Q: What chemical problem does this site pose?

A: The target, an IraD/Gp25-like domain-containing protein from Lachnospiraceae, presents a helix on which greasy side chains lie among polar and charged ones, flanked by a loop and a strand. A minibinder has to cover the former while accommodating the latter. All structures and outcomes here come from a structural model, so they are plausible predictions that no experiment has checked.

Q: The target sequence is: MAVVFVGFDYMNEEIVAEIKRNVTALLETPEGSCPGDRAYGISFDFVDMPINVAKNLAALSVIDKLEVYEPRVELKEITTETDLESGHLKNIYLIGPNKDYEETEADEE

The starting binder is: GPGKPRLLLLIDKKNLKKYGFDPDLSPEELARQVIEIIRIAKEKGIKIKAINLISKAIAKSMSEEEDFYEDLLKELEEVVKDDPDPLEFVRMNN

Backbone model:
């Protein structure tokens, strides 16, 4: 799978780097593989389903997990492309700022 | 705390892309795809909070054409009948 970050140019560089690390770790971690938090990560139970169903469930899963583990961002779009090297399908997640969250978090420091 | 909920109505084309749906789907085609997703998620024991809100948004959009969507509404009700938050919105708007 692949993640594309868009629309963060206005944000502090160190904060953006933290967000990218958090999102990448969340989306690359199989759900249930983290002993301290069994809910952390993404389920891969959809891989044997029809391509459109798997895509929708993956997007909905990512939306739920981002709300919990990195609420500063939101999923903007999901697309599916053929990986030219493997010939397999891969999901591409377009991740951008969560405008509803940004105003609240600015006051926490 | 977090801002307002991010769940948006499925009929809005901008939000259809967010959930991975084709933005040009008709409401009927969208309803069929969502019903299939709910059925599969229930069979697999997958709990996704956003599915319940999507189901309510679709039921609201179908309520204006009861005769055309009656079979789809029955199918949706059957798929969600054992959920903790049943689709009372569907019945209240019919």
């Amino acid at each position: 799978m692949a993640v594309v970050f868009v629309g963060f140019d206005y944000m502090n560089e160190e904060i953006v780097a933290e967000i990218k690390r958090n999102v990448t770790a969340l989306l690359e971690t199989p759900e249930g593989s983290c002993p301290g938090d069994r809910a952390y990560g993404i389920s891969f139970d959809f891989v044997d389903m029809p391509i459109n169903v798997a895509k929708n469930l993956a997007a909905l899963s990512v939306i739920d997990k981002l709300e919990v583990y990195e609420p500063r961002v939101e999923l903007k779009e999901i697309t599916t492309e053929t990986d030219l090297e493997s010939g397999h399908l891969k999901n591409i997640y377009l991740i951008g700022p969560n405008k509803d969250y940004e105003e609240t978090e600015a006051d926490e420091e | 705390g977090p801002g307002k909920p991010r769940l948006l109505l499925l009929i809005d084309k901008k939000n259809l892309k967010k959930y991975g749906f084709d933005p040009d789907l008709s409401p009927e085609e969208l309803a069929r795809q969502v019903i299939e997703i709910i059925r599969i998620a229930k069979e697999k024991g997958i709990k996704i909070k956003a599915i319940n809100l999507i189901s309510k948004a679709i039921a609201k959009s179908m309520s204006e054409e009861e005769d055309f969507y009656e079979d789809l509404l029955k199918e949706l009700e059957e798929v969600v009948k054992d959920d903790p938050d049943p689709l009372e919105f569907v019945r209240m708007n019919n």

Each trial is compared with the parent sequence, the best design so far. What does the binder mutation p.Tyr19Glu do?

A: Tyr19, in a binder loop, lies against the target's Leu60 and Ile63, and its backbone hydrogen-bonds to the target's Asn56. Predicted binding is weaker with glutamate, and the parent sequence stays. The model finds no reliable pose, probably because a charge suits this greasy patch poorly.

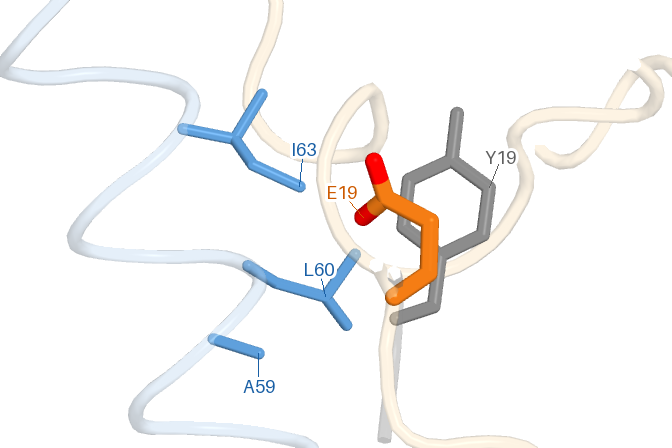
Position 19 in p.Tyr19Glu, overlaid on the parent pose near Ala59, Leu60 and Ile63, with the old side chain gray, the new one orange and target residues blue. Each close-up shows one of several predicted models, with close polar atoms joined by dashes; the discussion ignores those that don't recur across predictions.

Q: And p.Gly20Thr, next door?

A: Gly20 also makes a backbone hydrogen bond to the target's Asn56. Threonine is predicted to be deleterious and is dropped. The placement becomes uncertain; the loop may need glycine's small size or backbone freedom.

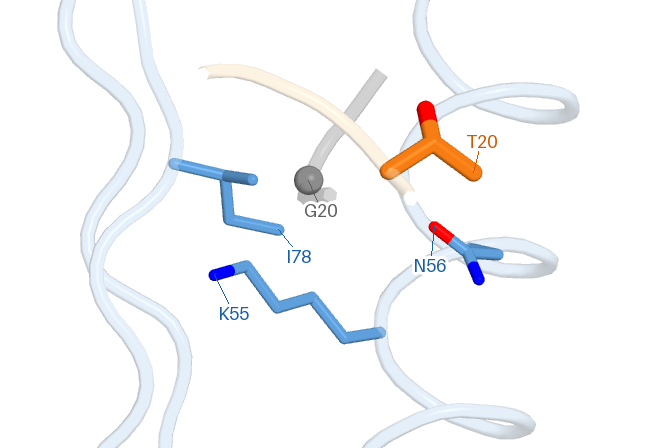
The p.Gly20Thr mutation beside target residues Lys55, Asn56 and Ile78.

Q: What about p.Ala50Ser?

A: Ala50, in the binder's third helix, only grazes the target's Leu60 and Asp64. The modelled interaction gets stronger, and Ser50 joins the parent sequence. It hydrogen-bonds to Asp64 through both backbone and side chain, suggesting that a small hydroxyl group complements this carboxylate well.

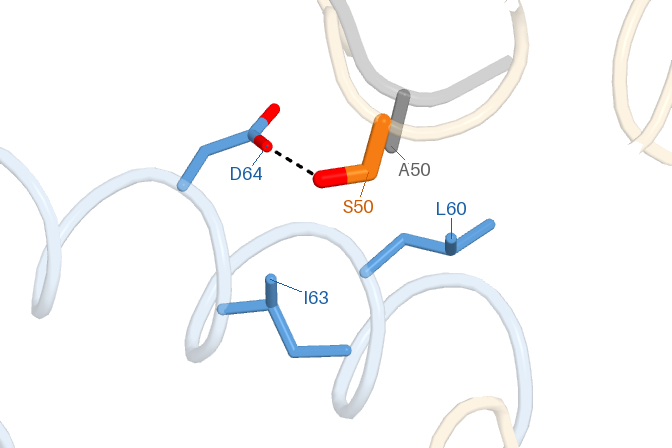
The p.Ala50Ser mutation with the target's Leu60, Ile63 and Asp64.

Q: How does p.Ala41Thr fare?

A: Ala41, in the second helix, brushes the target's Leu57. The change is predicted to be neutral and is not kept. Threonine makes equally little contact, so this position seems peripheral. Ser50 gains a hydrogen bond to the target's Leu60 backbone, without evident benefit.

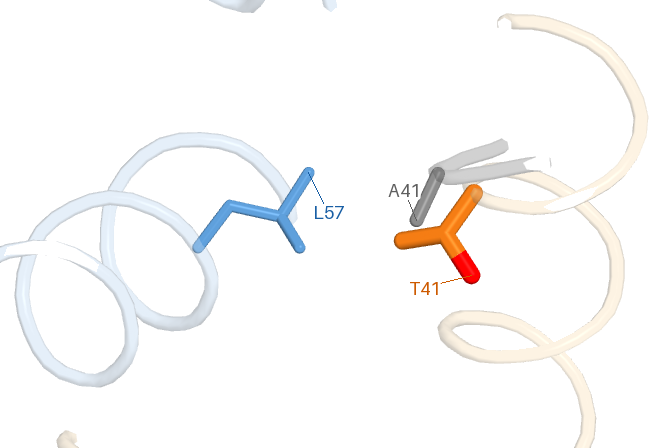
The p.Ala41Thr mutation near target residue Leu57.

Q: What happens with p.Lys18Ala?

A: The binder's loop residue Lys18 rests on the target's Ile63 and Leu75 and forms a salt bridge with Glu74. Alanine is inferior by the score and is discarded. No dependable pose emerges, plausibly because a methyl group supplies neither the reach nor the charge.

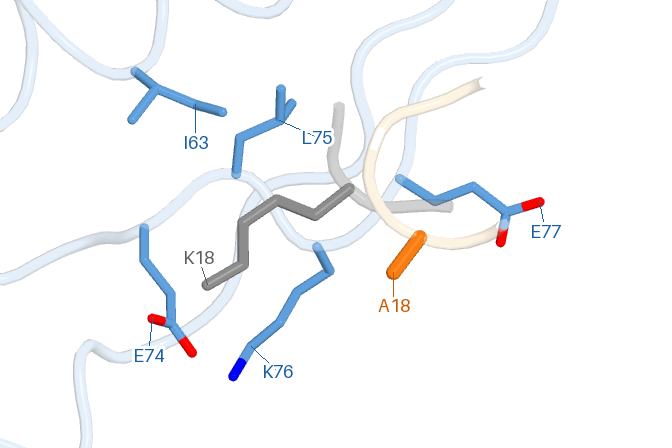
An overlay of p.Lys18Ala on the parent pose, near the target's Ile63, Glu74 and Leu75.

Q: And p.Lys18Tyr?

A: This replaces the same lysine, with the same contacts. Predicted binding is weaker, so Lys18 remains. The model cannot settle on a placement, which suggests that bulk alone is no substitute for a flexible, charged chain.

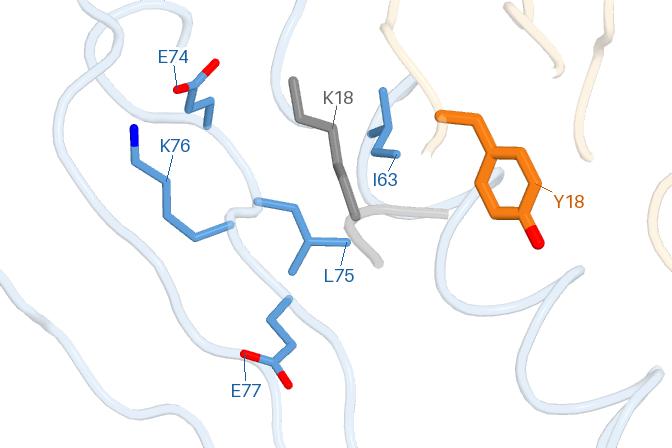
An overlay of p.Lys18Tyr on the parent pose, near the target's Ile63, Glu74 and Leu75.

Q: What of p.Lys18Ile?

A: Again the lysine touching Ile63, Leu75 and Glu74 is exchanged. The modelled interaction gets much weaker, and isoleucine is rejected. With no trustworthy pose, one can only infer that a branched hydrocarbon fits badly where the target mixes nonpolar and acidic groups.

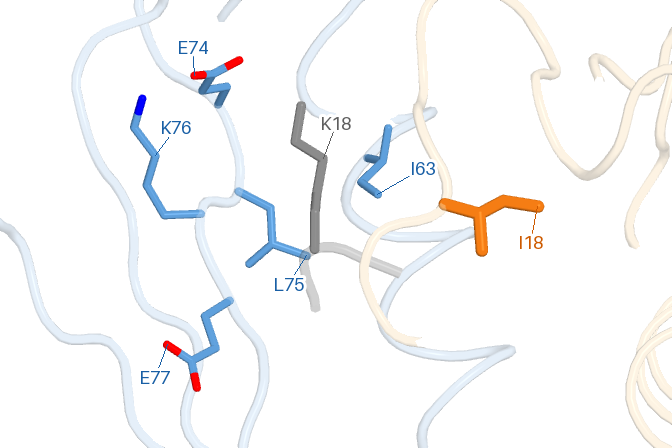
An overlay of p.Lys18Ile on the parent pose, near the target's Ile63, Glu74 and Leu75.

Q: What do p.Gly20Arg and p.Glu36Val do together?

A: Gly20 bonds to the target's Asn56, while Glu36, in the second helix, has no steady target contact. The pair is far inferior by the score and is dropped. The pose is unresolved. Losing glycine is a reasonable suspect, given the threonine result, but the two effects cannot be separated.

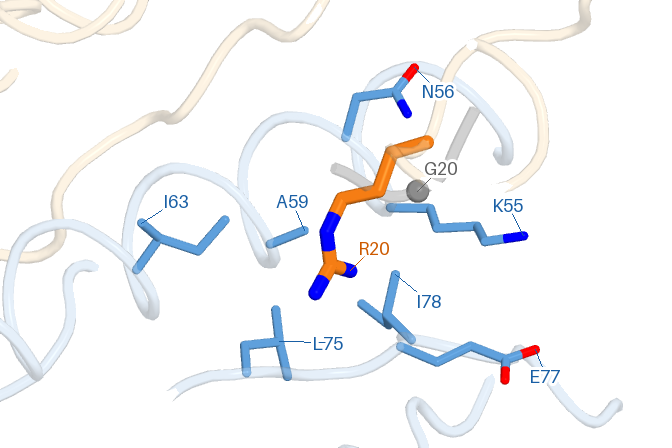
The p.Gly20Arg mutation overlaid on the parent pose, with target residues including Lys55, Asn56 and Ala59.

Q: How about p.Ile37Val?

A: Ile37, in the second helix, sits against the target's Asn56 and Leu57. Predicted binding is stronger, and Val37 is carried forward. Valine keeps both contacts and adds Val53. Elsewhere, binder Gln33 hydrogen-bonds to Asn56, Ile40 reaches the target's Pro50, and Ile48 meets Ser61. The shorter side chain may let the helix settle closer.

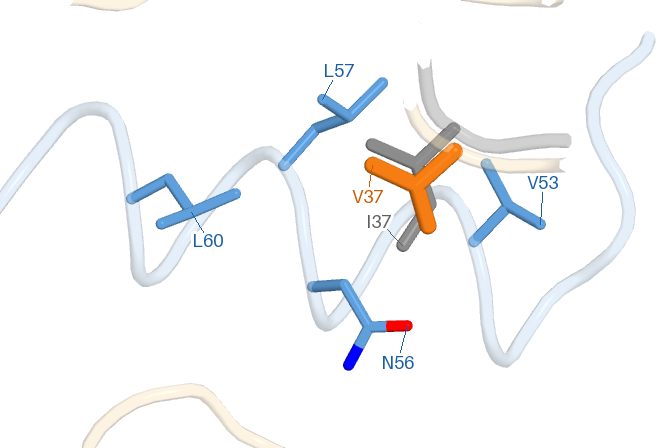
The p.Ile37Val mutation among the target's Val53, Asn56, Leu57 and Leu60.

Q: And the same substitution one turn along, p.Ile40Val?

A: Ile40 covers the target's Met49, Pro50 and Val53. Predicted binding is essentially unchanged, so the parent sequence keeps isoleucine. Valine trades Met49 for Leu57, while binder Gln33 gains a bond to the Asn52 backbone and Ile48 leaves Ser61. These shifts apparently cancel.

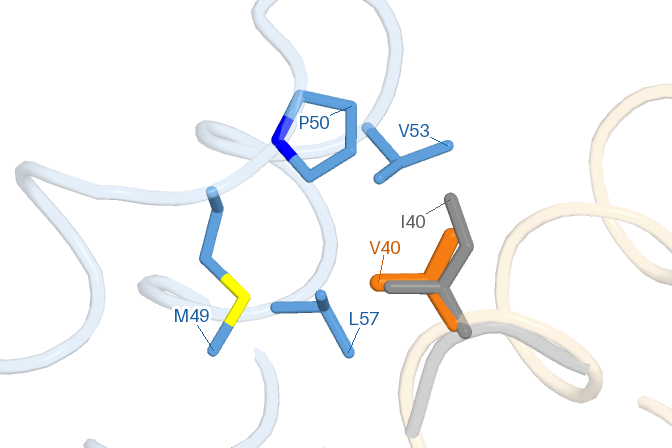
The p.Ile40Val mutation with target residues Met49, Pro50, Val53 and Leu57.

Q: What follows from p.Ile51Leu with p.Pro86Leu?

A: In the parent sequence, Ile51 in the third helix only skims the target's Leu60, and Pro86 in the fifth makes no lasting target contact. The pair is predicted to be beneficial, and both are kept. Leu51 now nestles against Leu60, while Leu86 still has no steady partner. Better packing is a possible reason, but an effect of Leu86 on the binder's fold cannot be excluded.

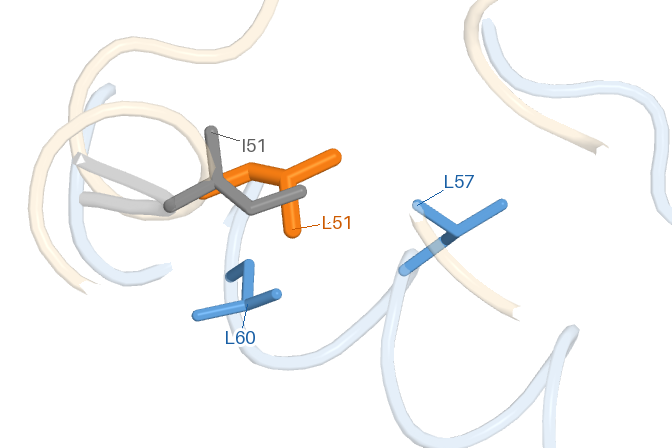
The p.Ile51Leu mutation beside the target's Leu57 and Leu60.

Q: And p.Ile48Lys with p.Ser50Arg?

A: The loop residue Ile48 contacts the target's Leu57, Leu60 and Ser61. Ser50 touches Leu60 and hydrogen-bonds to its backbone and to Asp64. Predicted binding is much weaker, and neither mutation is kept. No convincing pose remains. Lysine may bring charge onto the leucines, arginine may crowd serine's niche, or both.

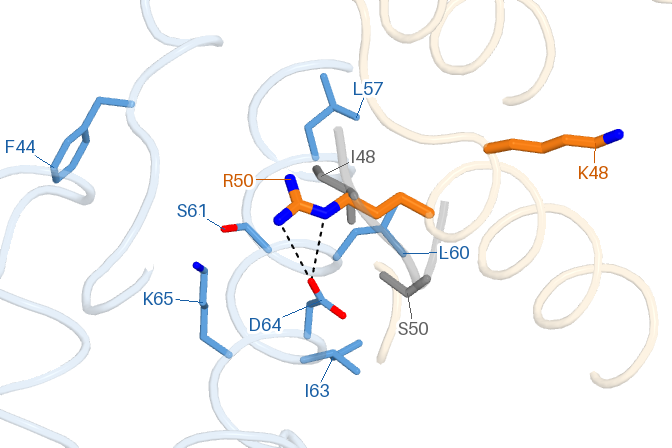
The p.Ile48Lys and p.Ser50Arg mutations with target residues including Leu57, Leu60, Ser61 and Asp64.

Q: What does p.Ser50Asn do?

A: It replaces that same serine, which links the target's Leu60 and Asp64. The variant is inferior by the score, so serine stays. Asparagine retains a side-chain hydrogen bond to Asp64 but loses the backbone bond to it and the Leu60 contacts. Polarity alone seems insufficient; size probably matters too.

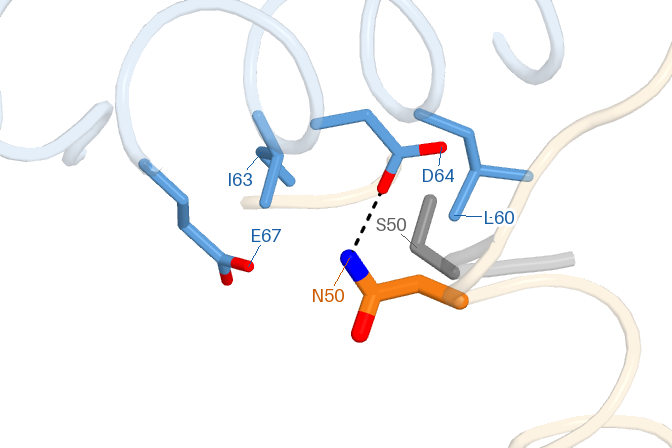
The p.Ser50Asn mutation near the target's Leu60, Ile63, Asp64 and Glu67.

Q: How does p.Tyr19Arg compare?

A: Tyr19 still covers the target's Leu60 and Ile63 and bonds to Asn56. The modelled interaction gets weaker, and tyrosine is retained. Arginine keeps Asn56 and Leu60 but loses Ile63. Binder Lys18 gains contact with Lys76, but Lys17 loses its backbone pairing with the target's Ile78, and Ile54 leaves Leu60. As with glutamate, a charged group seems a poor replacement for the ring.

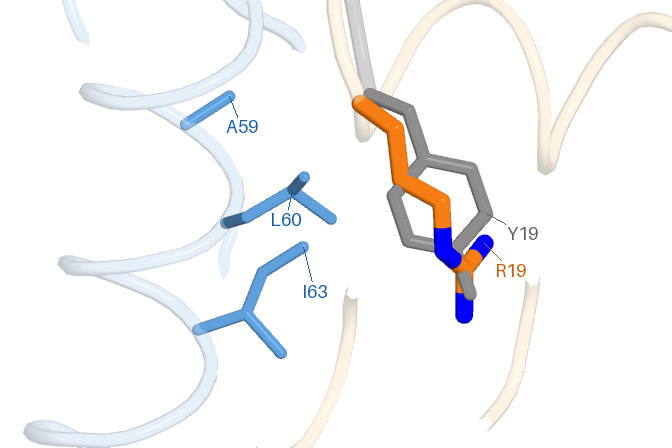
The p.Tyr19Arg mutation with target residues Ala59, Leu60 and Ile63.

Q: What about p.Lys18Arg with p.Ser50Ala?

A: By now Lys18 touches the target's Ile63 and Leu75 without the salt bridge, and Ser50 bonds to Leu60 and Asp64. The combination is predicted to be strongly deleterious and is set aside. Arg18 keeps lysine's contacts, adding Lys76 and a hydrogen bond to the Leu75 backbone. Ala50 loses serine's bonds, and binder Ile40 and Ile48 slip off Pro50 and Ser61, respectively. The earlier alanine comparison implicates position 50, though arginine's own effect is unknown.

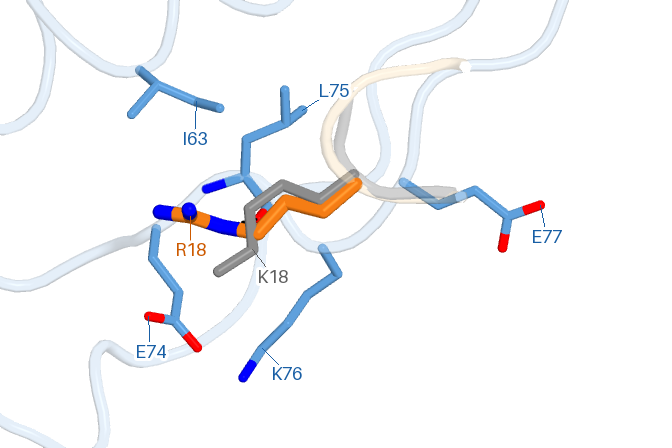
The p.Lys18Arg mutation with the target's Ile63, Glu74, Leu75, Lys76 and Glu77.

Q: And p.Tyr19Leu with p.Leu51Glu?

A: Both old residues lie on the target's Leu60, with Tyr19 also engaging Ile63 and Asn56. This pair is far inferior by the score and is not adopted. Leu19 preserves those contacts and adds Ala59, but Glu51 has no steady contact. Binder Gly20 switches from Asn56 to Lys55, Gln33 loses Asn56, and Ile40 loses Pro50. A charge beside Leu60 may be costly, although neither mutation is tested alone.

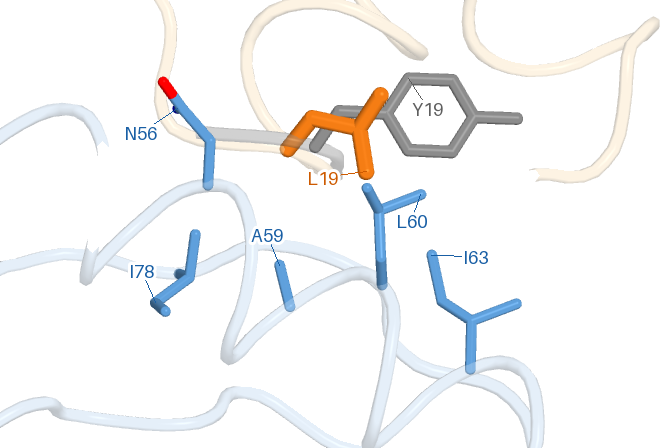
The p.Tyr19Leu mutation among the target's Asn56, Ala59, Leu60, Ile63 and Ile78.

Q: Which design is best overall?

A: The one carrying p.Ile37Val, p.Ala50Ser, p.Ile51Leu and p.Pro86Leu. Its predicted binding is much stronger than the starting binder's, and its interface is modelled with confidence.

Its sequence is: GPGKPRLLLLIDKKNLKKYGFDPDLSPEELARQVIEVIRIAKEKGIKIKSLNLISKAIAKSMSEEEDFYEDLLKELEEVVKDDPDLLEFVRMNN

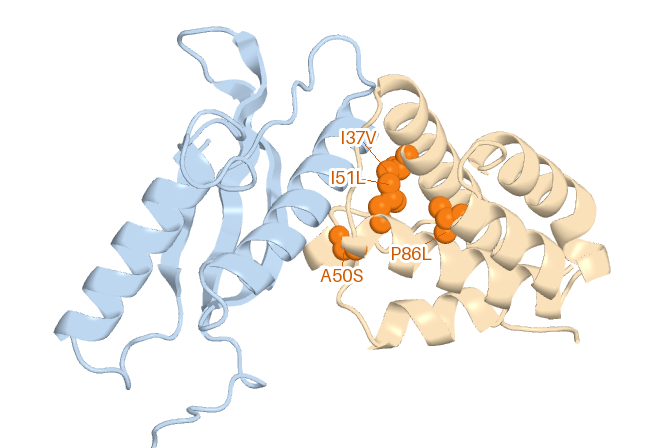
The final complex, with the target pale blue, the binder pale orange and the side chains that differ from the start as orange spheres.

Q: What does this target want from a binder?

A: The predictions favor nonpolar cover for the target's Leu60, supplied by binder Tyr19, Ile48, Leu51 and Ile54. Along the second helix, they favor valine at 37 against Val53 and Leu57, and either isoleucine or valine at 40 near Pro50. Position 50 does best with serine, a small hydrogen-bond donor for Asp64 and the Leu60 backbone.

In the binder's loop, the favored residues are lysine at 18 over Ile63 and Leu75, tyrosine at 19, and glycine at 20. The backbones of the latter two join Gln33 in bonding to Asn56, while Lys17 pairs with the Ile78 backbone.

The predictions disfavor charge at 19, larger residues at 20 or 50, and alanine, tyrosine or isoleucine at 18. Charge at 48 or 51 also looks unwise, though that evidence comes only from paired mutations.